The target is a DUF1579 domain-containing protein from Mesorhizobium. Its binding site spans strands and loops, where a largely hydrophobic surface lies alongside positively charged side chains. The binder is a nanobody, and both chains are numbered sequentially, without an antibody numbering scheme.

Target sequence: MLVRLYLGAVLVALSLAQPAHAAEPRFFVSMAGKWSGKGSFRINTKASPVSVSCSFTAKSGDAFLTLDGNCRGLILISRSIGVRLKTDGQRYSGTYIGSRTGPAALSGRRKGQALNLAIRWAKLVNGDRDAEMRVEKIGTNAMRIVTIDKDLPSGKSVVTAQIDLKRN

Starting nanobody: QWQLVESGGGLVQAGGSLRLSCTASGFTVSSHINAWYRQTAGNEREWVAFIFPSGSTKYAKSVKGRFTISRDNAKNTVYLQMNSLKPEDTAVYYCATVDDDPPFGFGLHWGQGTPVTVSS

All structures and outcomes here are a model's predictions, not measurements.

The starting nanobody is the first template. Its framework W47 and CDR2 residues F50 and K58 meet the target's hydrophobic stretch I75 to I77. In CDR3, F104 and F106 lie on the strands around target F41, while D100 forms a salt bridge with target R100.

## Variant 1: D101->A

With D101->A in CDR3, predicted affinity increases. The aspartate only grazes target R79, S99, R100 and T101, whereas the alanine rests against target I43. The pose also shifts, bringing binder I33 onto target I77 and binder V98 onto target L74, though some CDR3 contacts are lost. Shedding a poorly paired charge may let the loop settle better. This variant becomes the template.

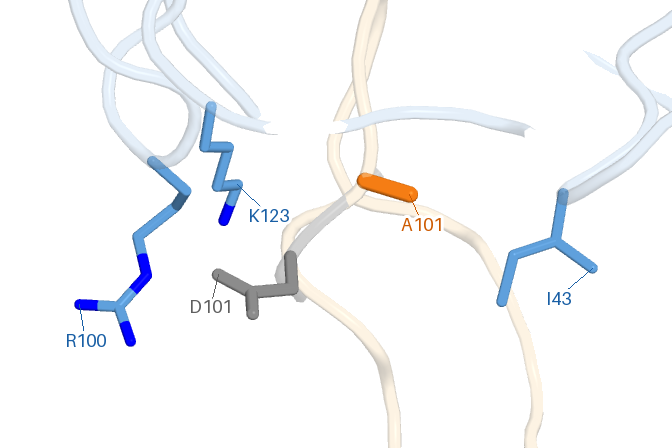
D101->A, with the old side chain in gray, the new one in orange, and target I43, R100 and K123 in blue. Throughout, dashed lines are the polar contacts of just the one model drawn; a bond that most other predictions lack is treated as absent in the text.

## Variant 2: P102->V and F106->Y

Making P102->V and F106->Y together in CDR3 sharply reduces predicted binding. In the template, P102 touches target T101, W121 and V125, and F106 nestles among target residues including F41, V52, L74 and I77. The model cannot place the variant reliably. Losing proline may loosen the loop, or the added hydroxyl may suit its nonpolar surroundings poorly, but the effects cannot be separated.

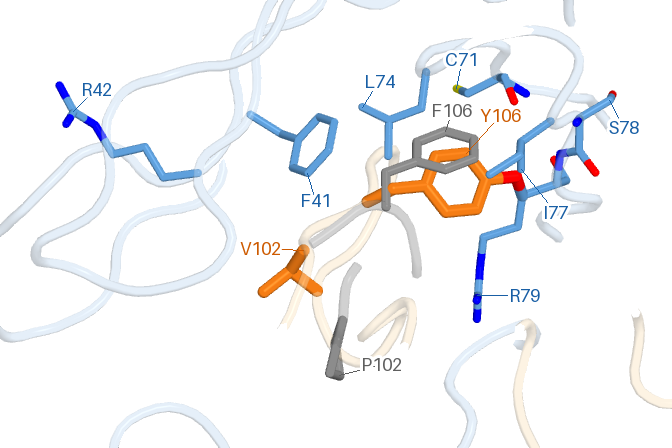
F106->Y and P102->V, with target residues including F41, L74, I77 and R79.

## Variant 3: F50->Y

The CDR2 change F50->Y improves the modelled interface. Phenylalanine lies against target L74, L76 and I77. Tyrosine keeps the packing with L76 and I77 and forms a hydrogen bond to the backbone of L74. The gain probably comes from a hydroxyl that finds a partner while the ring still covers hydrophobic surface. Y50 is carried forward.

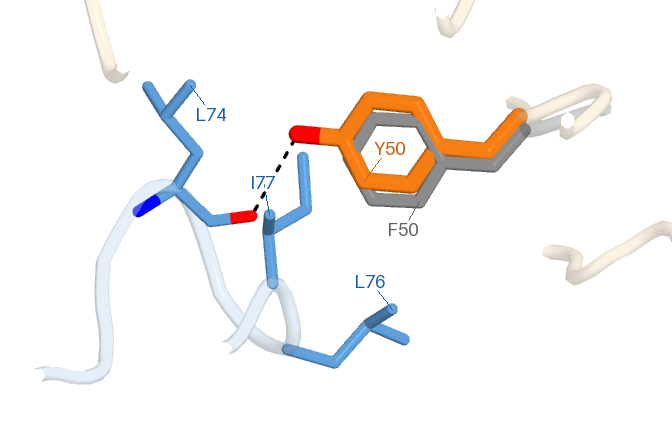
F50->Y beside target L74, L76 and I77.

## Variant 4: Y50->W

After Y50->W, the nanobody is far less likely to bind, by the model. No dependable pose emerges. Tryptophan lacks the hydroxyl that reaches the backbone of target L74, and its larger ring may crowd target L76 and I77. The template keeps Y50.

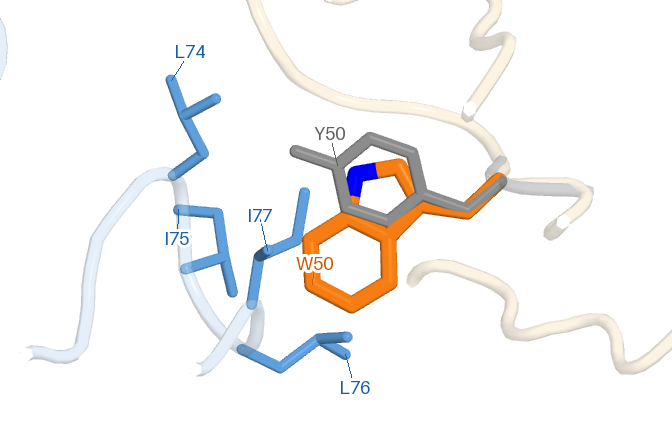
Y50->W laid onto the template's pose, with target L74 to I77.

## Variant 5: Y50->A

Predicted affinity decreases with Y50->A. Alanine loses the hydrogen bond and the ring packing, leaving only a faint contact with target L76. The nanobody shifts, and its I33 leaves target I77. Taken together, the variants at this position suggest a space suited to a single aromatic ring, ideally with a hydroxyl. Y50 stays.

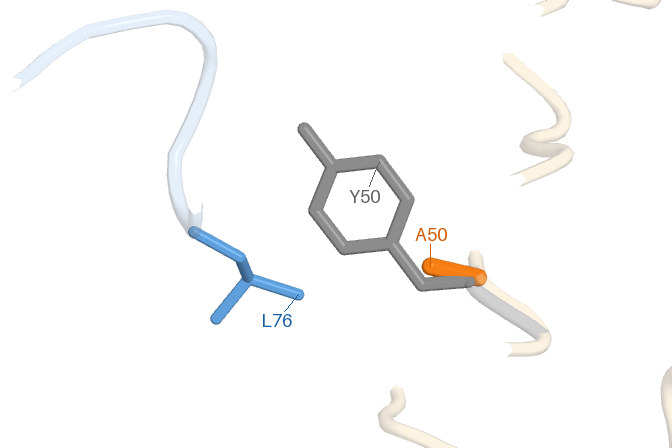
Y50->A near target L76, with the template laid onto the variant's pose.

## Variant 6: S31->Q

S31->Q in CDR1 leaves predicted binding essentially unchanged. Serine takes part in a backbone hydrogen bond with target R100, while glutamine makes no lasting contact. Elsewhere, packing is both gained and lost. Either the bond contributes little or those adjustments offset its loss. The template retains S31.

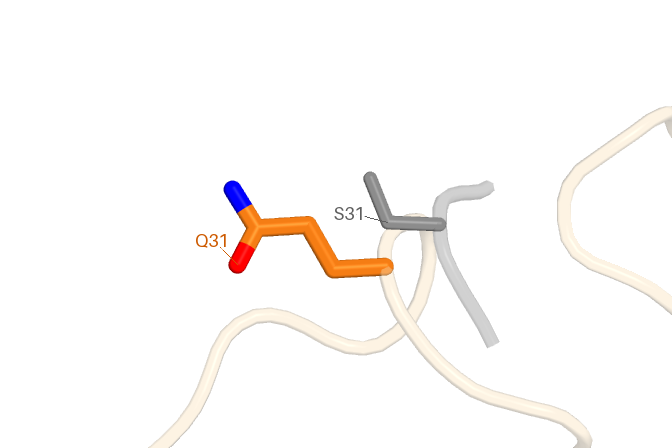
S31->Q, with no target residue close enough to be drawn.

## Variant 7: I33->A

The modelled interface deteriorates severely with I33->A, also in CDR1. Isoleucine leans on target I77 in the template, and with alanine the model finds no convincing placement. A methyl group is probably too short to fill that space, so even a modest-looking contact may help hold the pose. I33 is kept.

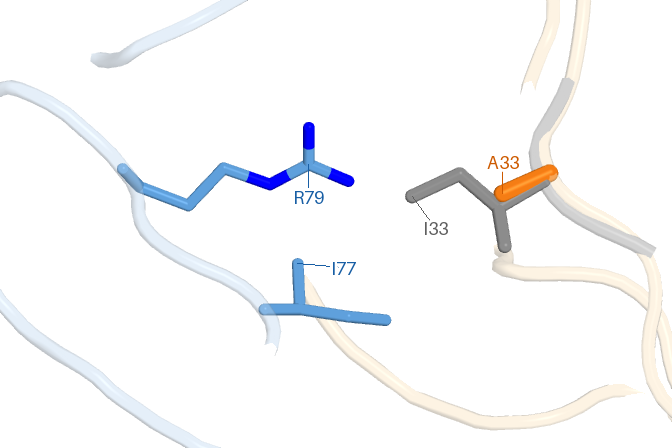
I33->A laid onto the template's pose, with target I77 and R79.

## Variant 8: D100->Y and G107->W

Pairing D100->Y with G107->W in CDR3 improves predicted binding. Position 100 trades its salt bridge with target R100 for packing against target R79 and S99. At position 107, glycine hardly reaches target F41 and I43, while tryptophan lies against both. Covering these hydrophobic side chains is a plausible benefit, although this variant alone cannot assign the credit. Both changes enter the template.

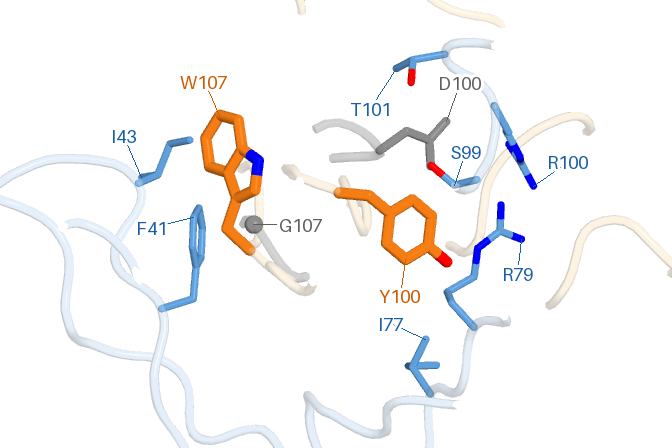
D100->Y and G107->W, with target residues including F41, I43, R79, S99 and R100.

## Variant 9: Y50->F and W107->S

When Y50->F in CDR2 accompanies W107->S in CDR3, predicted affinity decreases steeply. The pose becomes uncertain. One change removes the hydroxyl that bonds to target L74, and the other removes the ring covering target F41 and I43. Phenylalanine has already fared worse than tyrosine at position 50, but its share of this loss is unknown. Neither change is kept.

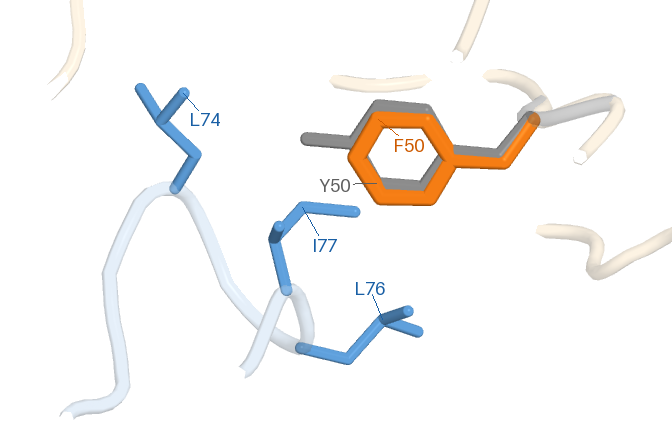
Y50->F laid onto the template's pose, with target L74, L76 and I77.

## Variant 10: W107->G

On its own, W107->G greatly reduces predicted binding. Where tryptophan covers target F41 and I43, glycine merely brushes target I43, V50 and L74, and binder A101 also loses its contact with target F41. This isolates position 107 and suggests that the tryptophan drives the gain in variant 8. W107 remains.

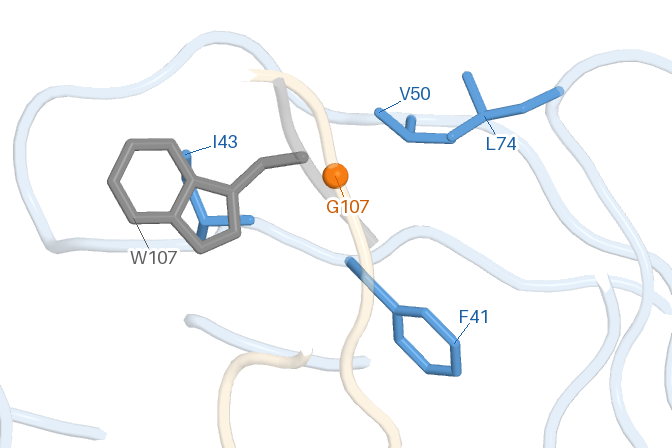
W107->G among target F41, I43, V50 and L74.

## Variant 11: F52->L, A101->D and P102->A

Combining F52->L in CDR2 with A101->D and P102->A in CDR3 makes the nanobody much less likely to bind, by the model. In the template, F52 meets target L76 and I77, A101 meets target F41, and P102 meets target Y96 and W121. The variant has no reliable pose. Smaller side chains, a looser loop or a charge beside target F41 could each contribute. The template stands.

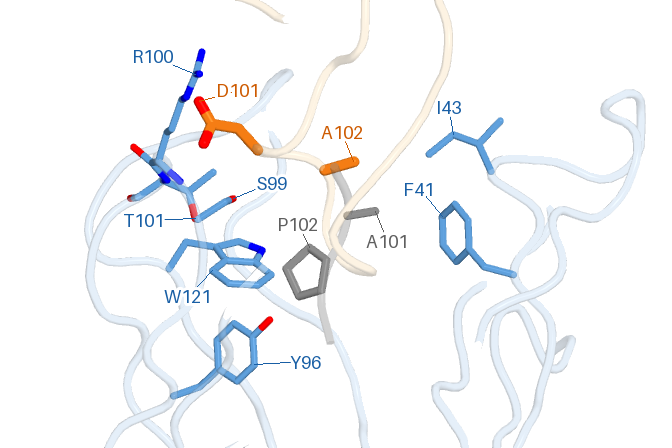
A101->D and P102->A laid onto the template's pose, with target residues including F41, Y96 and W121.

## Variant 12: Y50->R, P53->G and F106->H

With Y50->R and P53->G in CDR2 and F106->H in CDR3, the modelled interface deteriorates badly. No clear placement is found. Binder Y50 and F106 both engage the target around L74 and I77, where arginine and histidine are probably too polar. P53 has no steady contact, but glycine there could make CDR2 more flexible. No single change can be blamed, and none is kept.

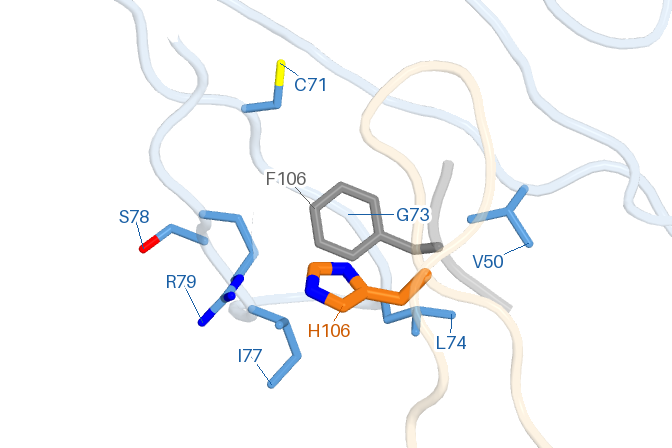
F106->H laid onto the template's pose, with target residues including C71, L74, I77 and R79.

## Variant 13: S31->A, G105->D and L108->F

Predicted binding is strongly reduced by S31->A in CDR1 together with G105->D and L108->F in CDR3. In this template, S31 has no stable contact, G105 skims target F41, and L108 rests on target L74. These contacts explain little, and the variant's pose is unresolved. Aspartate may not fit where glycine lets the loop turn, or phenylalanine may be too bulky. All are set aside.

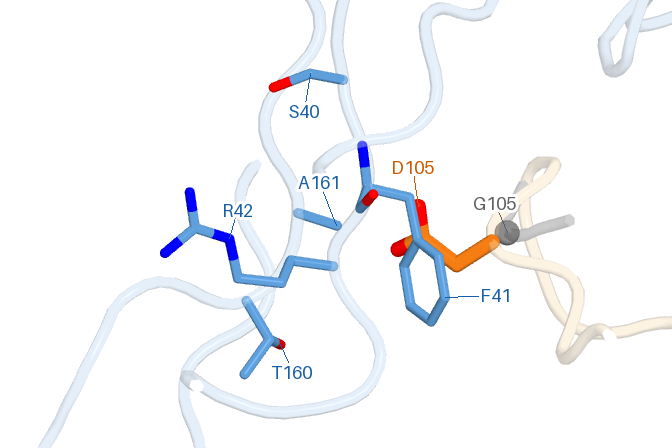
G105->D laid onto the template's pose, with target residues including F41, R42 and A161.

## Variant 14: H32->Y, Y100->D and A101->T

H32->Y in CDR1 joins Y100->D and A101->T in CDR3, and predicted affinity increases. Position 32 only grazes target R100 with either side chain. D100 gives up tyrosine's packing with target R79 and S99 and forms salt bridges with target R100 and K123. Binder position 101 moves its contact from target F41 to V125, which binder P102 now touches too. Charge pairing and a closer fit to the target's loops may both help, though no change is isolated. This variant becomes the template.

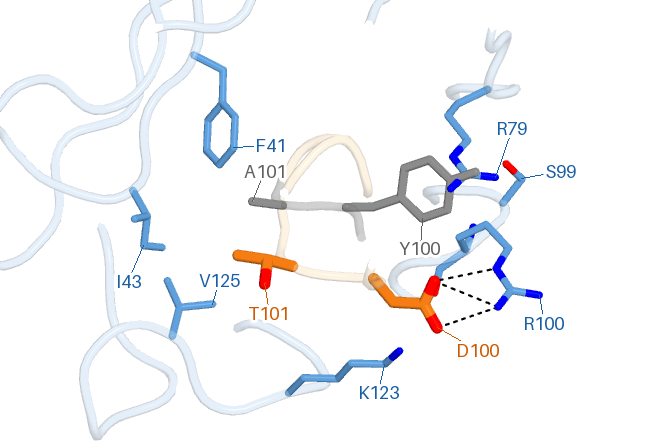
Y100->D and A101->T, with target residues including R100, K123 and V125.

## Variant 15: T101->S and F106->L

The CDR3 changes T101->S and F106->L bring a large decrease in predicted affinity. The model settles on no trustworthy pose. Serine lacks the methyl group that threonine can offer target V125, and leucine may not fill the ring's space among target V52, C71, L74 and I77. Either loss could be responsible, and the template is retained.

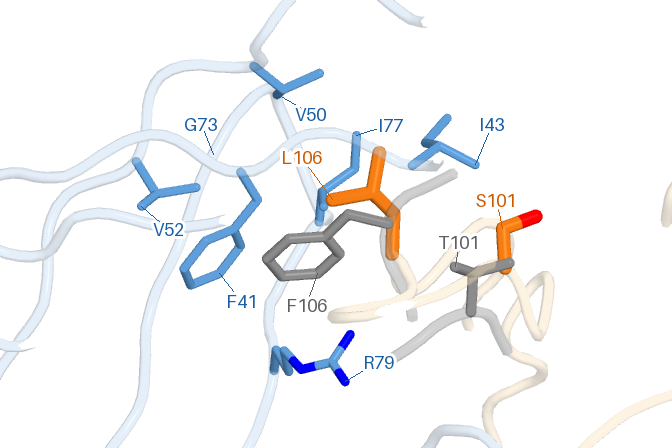
F106->L and T101->S laid onto the template's pose, with target residues including F41, V52, I77 and R79.

## What the predictions favor

Variant 14 ranks highest, with predicted binding far better than that of the starting nanobody. It differs from the start by H32->Y, F50->Y, D101->T and G107->W.

Its sequence: QWQLVESGGGLVQAGGSLRLSCTASGFTVSSYINAWYRQTAGNEREWVAYIFPSGSTKYAKSVKGRFTISRDNAKNTVYLQMNSLKPEDTAVYYCATVDDTPPFGFWLHWGQGTPVTVSS

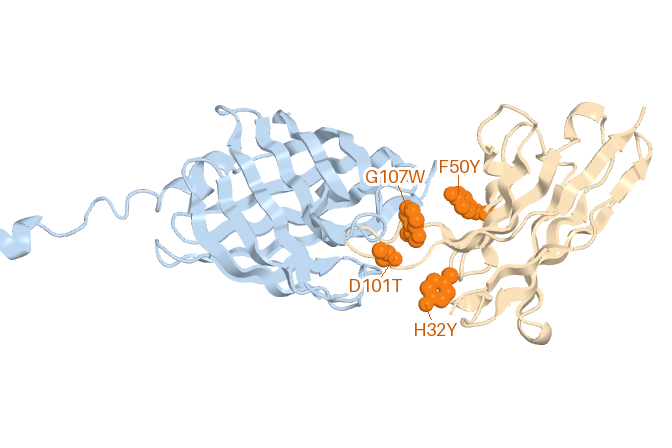
The whole complex, with the target in pale blue, the binder in pale orange and side chains that differ from the start as orange spheres.

The predictions favor a binder that covers this target's hydrophobic surface with well-fitted rings. In CDR3, F104 and F106 sit on the strands around target V52 and C71, and a large aromatic residue at 107 covers target F41 and I43. Along target L74 to I77, the model prefers isoleucine to alanine at binder position 33, and tyrosine at 50, where it combines packing with a hydrogen bond.

Other preferences are less certain because they rest on combined changes. An acidic residue at binder position 100 suits target R100 and K123, and a small uncharged residue at 101 followed by proline suits the surface near target V125. Every variant that replaces binder P102 or F106 fares much worse, though always alongside other changes. Binder P103 and F104 are never varied, so their case rests on contacts alone.

The predictions argue against shrinking binder I33 or W107, making Y50 larger or smaller, or placing aspartate at 101. More tentatively, they favor leaving the prolines and glycine of CDR3 intact and keeping polar groups out of the space that F106 fills.